# Side-chain swaps in a minibinder for a DUF86 protein

The target is a DUF86 domain-containing protein from Thermodesulfobacterium.

Target sequence: MVYFIRARSYFKYVQDLLKDLHLYKTKPEEFRKKAREIFQTGLKALWSLSQITPPDHPPSFQEIWQKALESVDPEDQEVLLEAKKIVFSEDKEIDEVFNTLKNFSSVIQKTLKPIL

Starting binder sequence: SPDDLTPRQKAVLFQVLSFSVESLKHRGVAGTPPFKKAARTARRAARTLRKSIRTGSLELLREADRLARQFMAEFEAIVAAQ

Predicted structure:
């Protein structure tokens, strides 16, 4: 349960995945799969802040996305939007994906600072 | 250090304090001594945070941060006891 503790756990997992992401630069398919996992997990970290009780059903992407956007500073929302664009794109360079996700992780860390 | 928290980060604190108390009520611990203590800590943290925003006082902001962290520890203890 534990909503702010769950947010901490999701963010720890984001950090762990991001730390290892460079190991997949020679495996584009796996790299992009991991990139999407980092993105989805980071959104769940932010979404967890809004949860009072366990949901009756798995939340939709739209539900998670909307709550994640609402949790960050307005000036940081474009970092989330760019991350969404890049993880659903197949034509972006691996280094660009990596740098975008580093910025994404930094926004999550900033947002969660009060509870970390 | 809480000294550079933005308005959004302070809103995150208010949300965590409020939603966490509400989630404990759904766990059926309302009215118990541990819940009452945690709820008091959360109310004090929220009041202190509002006052820090109104006055610009860093001393009150630091106290609000201390109380919020105390609440989070009290919350974790209640959850761990279940």
């Amino acid at each position: 349960m534990v909503y702010f503790i769950r947010a901490r756990s999701y963010f720890k997992y984001v950090q762990d995945l991001l730390k290892d992401l460079h190991l997949y630069k020679t495996k584009p398919e796996e790299f992009r799969k991991k990139a999407r996992e980092i993105f989805q997990t980071g959104l769940k970290a932010l979404w967890s802040l809004s949860q009072i009780t366990p949901p009756d059903h798995p939340p939709s992407f739209q539900e998670i996305w909307q709550k994640a956007l609402e949790s960050v500073d307005p000036e940081d929302q474009e970092v989330l939007l760019e991350a969404k664009k890049i993880v659903f794109s197949e034509d972006k360079e691996i280094d660009e994906v990596f740098n975008t996700l580093k910025n994404f992780s930094s926004v999550i860390q900033k947002t969660l600072k009060p509870i970390l | 250090s809480p000294d550079d928290l933005t308005p959004r980060q302070k809103a995150v604190l208010f949300q965590v304090l409020s939603f966490s108390v509400e989630s404990l009520k759904h766990r059926g611990v309302a009215g118990t001594p541990p819940f009452k203590k945690a709820a008091r800590t959360a109310r004090r943290a929220a009041r202190t945070l509002r006052k820090s925003i109104r006055t610009g006082s860093l001393e009150l902001l630091r106290e609000a941060d201390r109380l919020a962290r105390q609440f989070m520890a009290e919350f974790e203890a209640i959850v761990a006891a279940q």

All structures and outcomes here are computed predictions, not experimental measurements.

## Trial 1

What happens with serine in place of the binder's Met72?

The swap is predicted to be very harmful, so the starting design remains the parent, the best design so far. Met72, in helix 3, rests against the target's Phe4 and Ile115, and with serine the binder cannot be placed reliably. A small polar side chain probably leaves this hydrophobic patch uncovered.

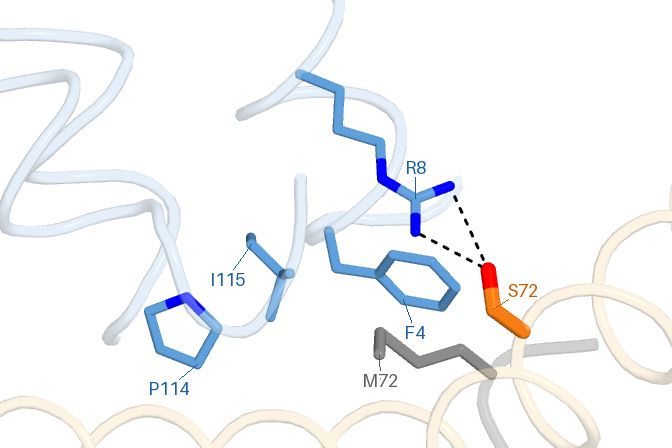
Serine (orange) in place of Met72 (gray), with the target's Phe4, Arg8, Pro114 and Ile115 in blue. In every panel, a dashed line is a polar contact in that particular model; the text follows the consensus of the predictions, so the two can differ.

## Trial 2

How does the binder fare with asparagine in place of Phe19, in helix 1?

This change is predicted to be helpful, and Asn19 is carried forward. Phenylalanine lies against the target's Ser50 and Ile52. Asparagine keeps the Ile52 contact and forms a hydrogen bond to the backbone of target Leu49, which may suit this site better than covering it with a ring. Elsewhere, binder Thr6 gains packing against target Asp73.

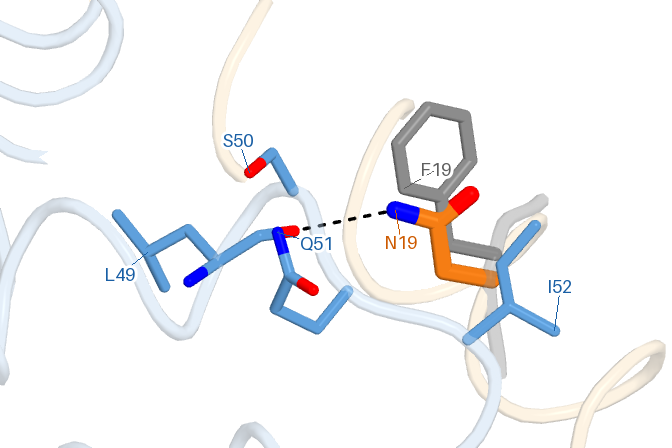
Asparagine in place of Phe19, with target residues Leu49 through Ile52.

## Trial 3

What does serine in place of the binder's Glu76 do?

It is predicted to be harmless, and the parent stays. In helix 3, Glu76 touches target Ile5 and forms a salt bridge with target Arg8, whereas serine only grazes the target's Phe4 and Ile5. The binder's Thr6 packing and a hydrogen bond from its own Arg8 also go. The salt bridge seems to add little, as is common for charge pairs that compete with water.

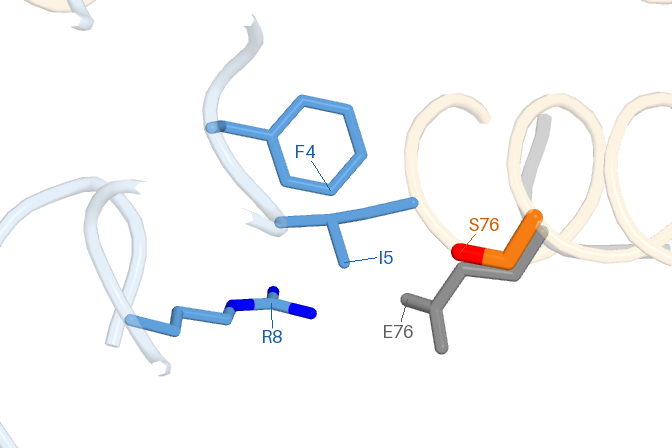
Serine in place of Glu76, beside the target's Phe4, Ile5 and Arg8.

## Trial 4

What follows from tryptophan in place of the binder's Met72?

A strongly harmful effect is predicted, and methionine stays. Tryptophan still meets the target's Phe4 and Ile115, and binder Gln9 gains contact with target Lys110. However, the binder's Arg8 and Arg69 lose their hydrogen bonds to the target backbone at Glu70 and Lys113, respectively. The bulky, rigid ring may shift the whole binder, which suggests that size matters here alongside hydrophobicity.

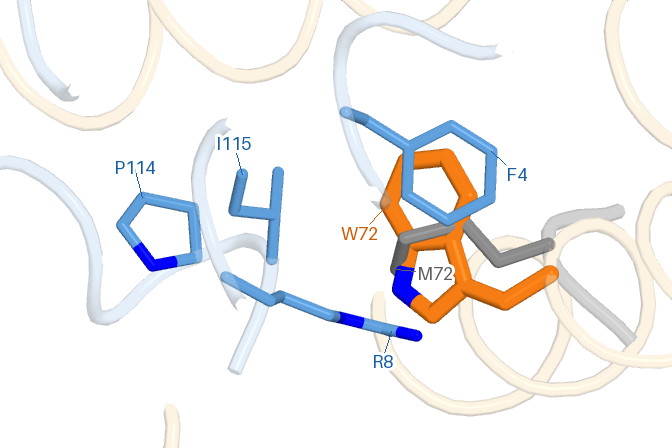
Tryptophan in place of Met72, with the target's Phe4, Arg8, Pro114 and Ile115.

## Trial 5

What if the binder has aspartate in place of Ser1 and isoleucine in place of Arg8?

Together they are predicted to be very harmful, and neither is kept. Position 1, in the opening loop, retains its backbone hydrogen bond to target Lys113. In helix 1, Arg8 runs along the target's Ser71, Val72 and Asp73 and bonds to the backbone of Glu70, but isoleucine reaches only Asp73. Binder Thr6 also stops packing there. Lost reach at position 8 is a plausible cause, though the swaps are not tested apart.

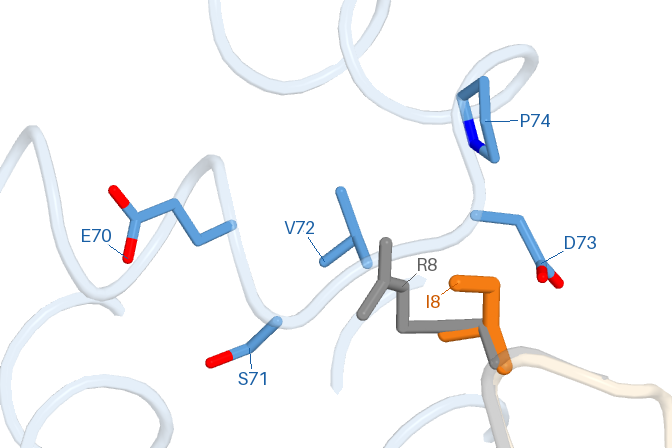
Isoleucine in place of binder Arg8, with target residues Glu70 through Pro74.

## Trial 6

How does tyrosine in place of Leu5, in the binder's opening loop, compare?

Tyrosine is predicted to be helpful and joins Asn19 in the parent. Leucine touches only target Lys113, while tyrosine spans both Lys113 and Pro114. Aromatic faces often stack well against proline rings, which may explain the gain. Binder Glu76 also picks up contact with target Phe4.

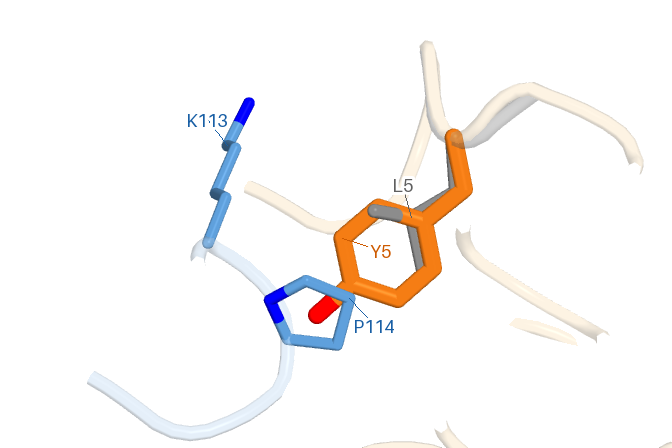
Tyrosine in place of Leu5, beside the target's Lys113 and Pro114.

## Trial 7

What is the effect of isoleucine in place of the binder's Leu13?

The prediction is neutral, so leucine stays. Both isomers reach from helix 1 to target Pro114, and this hydrophobic contact appears indifferent to where the side chain branches.

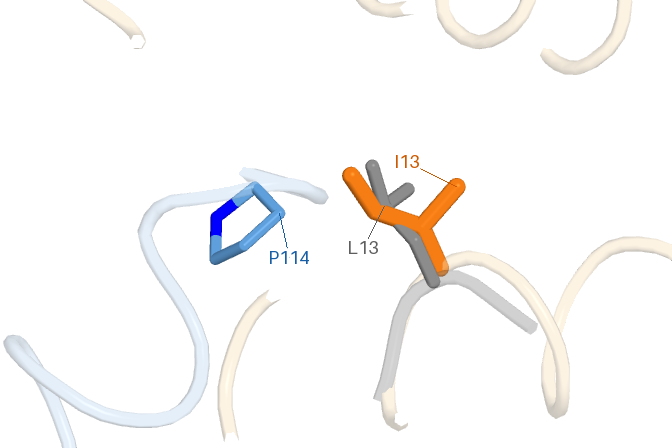
Isoleucine in place of Leu13, with target Pro114.

## Trial 8

What happens with phenylalanine in place of the binder's Tyr5?

Removing the hydroxyl is predicted to be harmless, and the parent keeps tyrosine. Phenylalanine covers the same target residues, Lys113 and Pro114. This points to the aromatic ring as the source of the advantage over leucine.

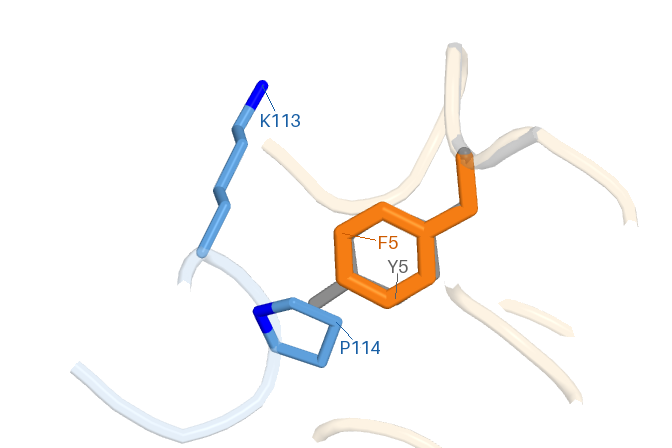
Phenylalanine in place of Tyr5, with the target's Lys113 and Pro114.

## Trial 9

How does the binder respond to valine in place of Gln15 and methionine in place of Glu76?

The pair is predicted to be harmful and is dropped. Gln15, in helix 1, leans on target Leu49 and bonds to its backbone, while valine scarcely reaches it. Methionine keeps the contacts with the target's Phe4 and Ile5 but cannot form the salt bridge with target Arg8. Since that bridge seems dispensable in trial 3, position 15 is the likelier cause, though it is not isolated.

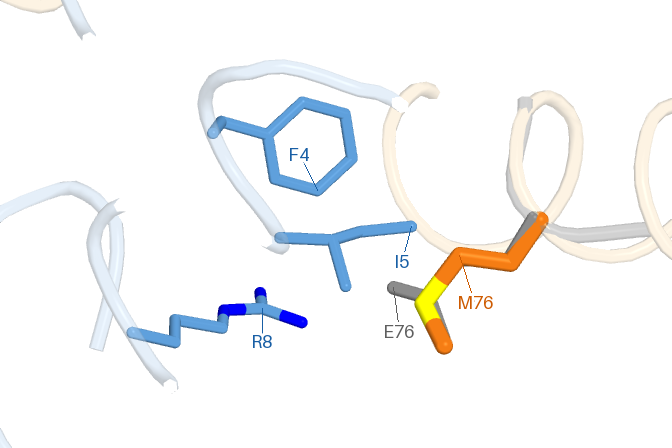
Methionine in place of Glu76, with the target's Phe4, Ile5 and Arg8.

## Trial 10

What comes of glycine in place of Ser23 and leucine in place of Met72 in the binder?

These swaps are predicted to be harmless, leaving the parent unchanged. Leucine covers the target's Phe4 and Ile115 as methionine does, consistent with a site that favors a medium-sized hydrophobic residue. Glycine, in helix 1, almost loses touch with target Ile52. Binder Gln15 also loses its hydrogen bond to target Leu49, so that bond alone may not explain trial 9.

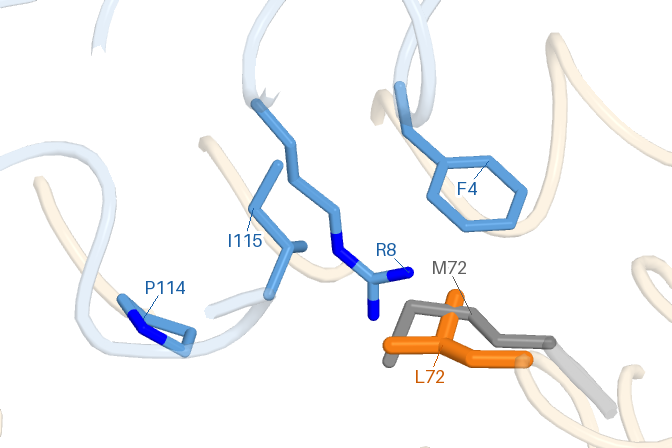
Leucine in place of Met72, with the target's Phe4, Arg8, Pro114 and Ile115.

## Trial 11

What does histidine in place of the binder's Arg8 do?

Histidine is predicted to be harmful, so arginine stays. It preserves contact with the target's Ser71, Val72 and Asp73, and trades the hydrogen bond to the Glu70 backbone for bonds to the backbones of Ser71 and Val72. These contacts do not readily explain the decline, though arginine's length or positive charge may matter.

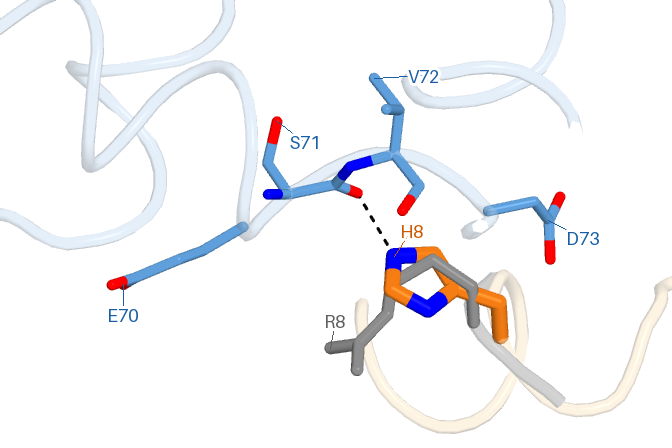
Histidine in place of binder Arg8, with target residues Glu70 through Asp73.

## Trial 12

How does glutamine in place of the binder's Glu22 fare?

The swap is predicted to be neutral and is not carried forward. Either side chain extends from helix 1 to target Ile52. They are similar in size, and the negative charge seems unimportant to this contact.

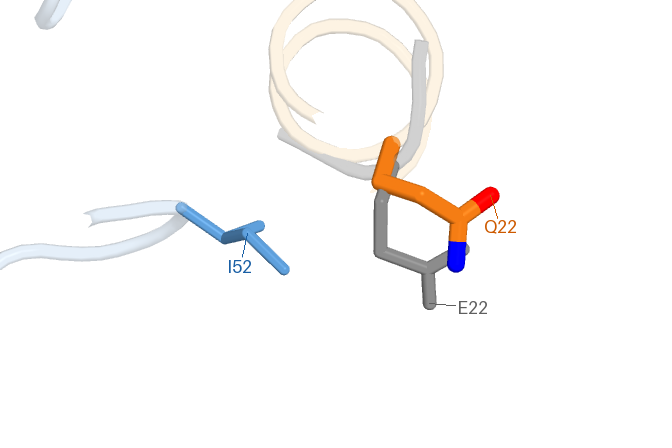
Glutamine in place of Glu22, beside target Ile52.

## Trial 13

What if the binder carries histidine in place of Glu76?

The predicted effect is harmless, and glutamate remains. Histidine still touches target Ile5 but gives up both the contact with target Phe4 and the salt bridge with target Arg8. As with serine, the design appears to manage without that charge pair.

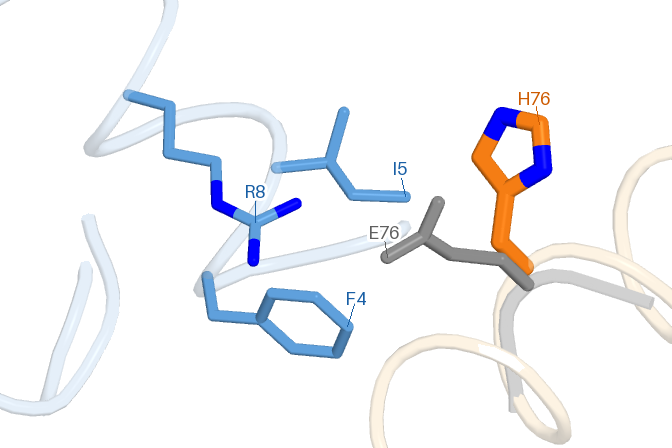
Histidine in place of Glu76, with the target's Phe4, Ile5 and Arg8.

## Trial 14

What follows from leucine in place of Phe75, in the binder's helix 3?

Leucine is predicted to be harmless but is not adopted. It keeps the contacts with the target's Val2 and Phe4. Binder Phe71 now reaches Phe4 too, and binder Ser23 bonds to the backbone of target Ile52. Against that, the binder's Ser1 and Asp4 lose their links to target Lys113, its Thr6 stops packing against target Asp73, and its Arg69 approaches the like-charged target Arg8. The gains and losses may cancel.

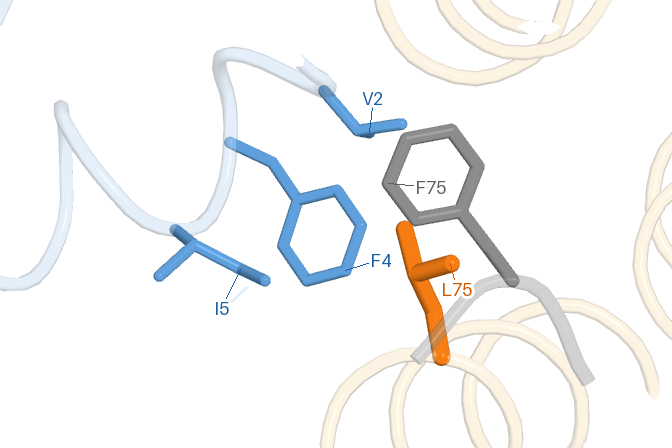
Leucine in place of Phe75, with the target's Val2, Phe4 and Ile5.

## Trial 15

How does the binder fare with methionine in place of Arg27 and alanine in place of Phe75?

The combination is predicted to be helpful, and both swaps enter the parent. Position 27, in helix 1, only brushes the target's Met1 and Val2 before and after. Alanine keeps contact with target Phe4 but releases Val2, which the binder's Ser23 and Leu24 now touch. Ser23 also exchanges packing against target Ile52 for a hydrogen bond to its backbone. A smaller residue at 75 may let helix 1 settle against the target, but neither swap can be credited alone.

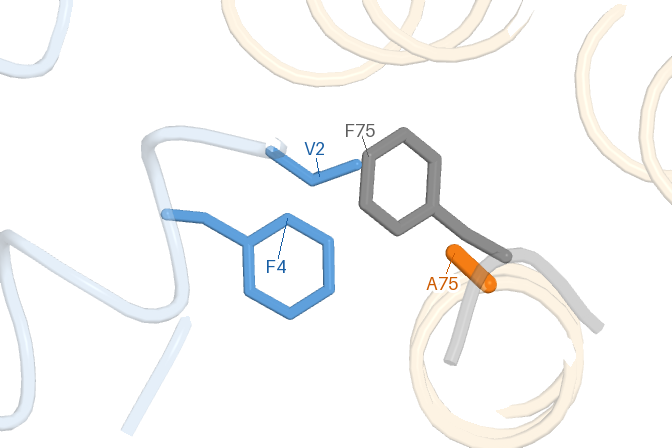
Alanine in place of Phe75, beside the target's Val2 and Phe4.

## Trial 16

What happens with phenylalanine in place of Tyr5 and glutamine in place of Ala75 in the binder?

This pairing is predicted to be harmful, and the parent stands. Phenylalanine preserves the contacts with the target's Lys113 and Pro114. Glutamine touches target Val2 as well as Phe4, but binder Leu24 loses Val2, binder Val79 loses target Ile5, and binder Arg69 nears the positive target Arg8. Because phenylalanine is tolerated in an earlier parent in trial 8, suspicion falls on glutamine, whose polar amide may sit poorly among hydrophobic neighbors.

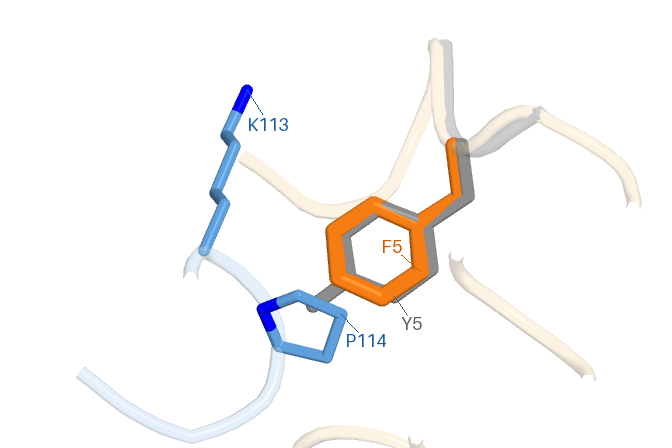
Phenylalanine in place of Tyr5, beside the target's Lys113 and Pro114.

## Trial 17

What comes of arginine in place of Thr6 and tyrosine in place of Asn19 in the binder?

The result is predicted to be very harmful, and both are discarded. In the opening loop, Thr6 touches and hydrogen-bonds to target Asp73. Arginine forms salt bridges with the target's Asp73 and Glu75 but also comes near its positive Lys110. Tyrosine meets the target's Tyr3 and Ile52 while forfeiting the bond to the Leu49 backbone, and binder Gln15 stops packing against Leu49. Charge repulsion, the return of a ring at 19, or both could be responsible.

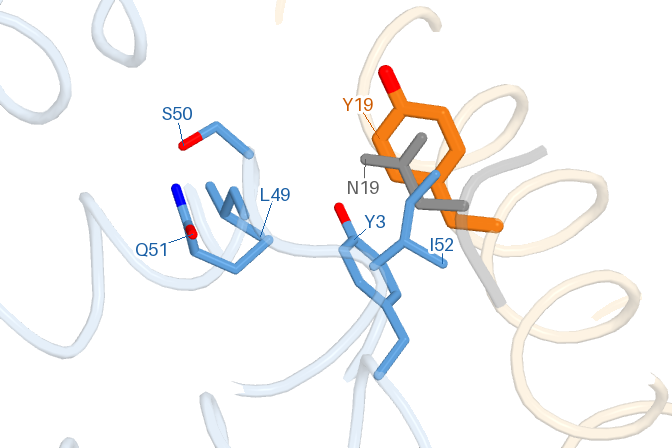
Tyrosine in place of Asn19, with the target's Tyr3 and Leu49 through Ile52.

## What this target wants from a binder

The best design overall comes from trial 15 and is predicted to be far better than the start. It differs by Tyr5, Asn19, Met27 and Ala75.

Final binder sequence: SPDDYTPRQKAVLFQVLSNSVESLKHMGVAGTPPFKKAARTARRAARTLRKSIRTGSLELLREADRLARQFMAEAEAIVAAQ

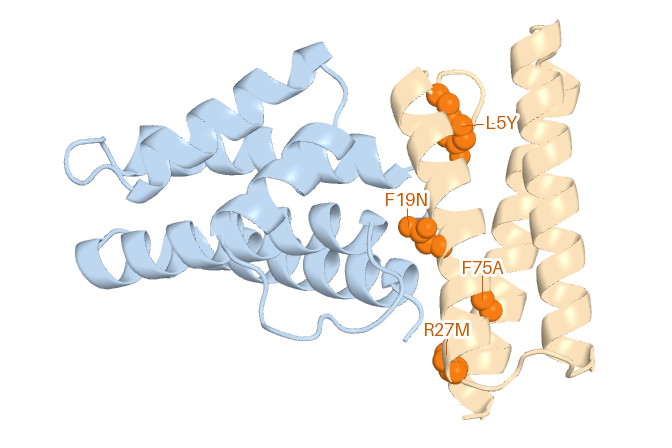
The whole final complex, with the target pale blue, the binder pale orange and the side chains that differ from the start as orange spheres.

The predictions favor a medium-sized hydrophobic side chain, methionine or leucine, at binder position 72, which joins Val16 in covering the target's Phe4 and Ile115. They also favor an aromatic ring at 5 against target Lys113 and Pro114, arginine at 8 along target Ser71 to Asp73, and asparagine at 19 to bond to the backbone of target Leu49. Paired swaps give less direct support for keeping the binder's Thr6 and Gln15, and for combining Ala75 with Met27.

Binder positions 13 and 22 tolerate conservative swaps, and 76 does not appear to need its salt bridge. The predictions disfavor serine or tryptophan at 72 and shorter replacements for arginine at 8. Aromatic rings at 19 also fare worse than asparagine, and, with less certainty, arginine at 6, valine at 15 and glutamine at 75 are best avoided.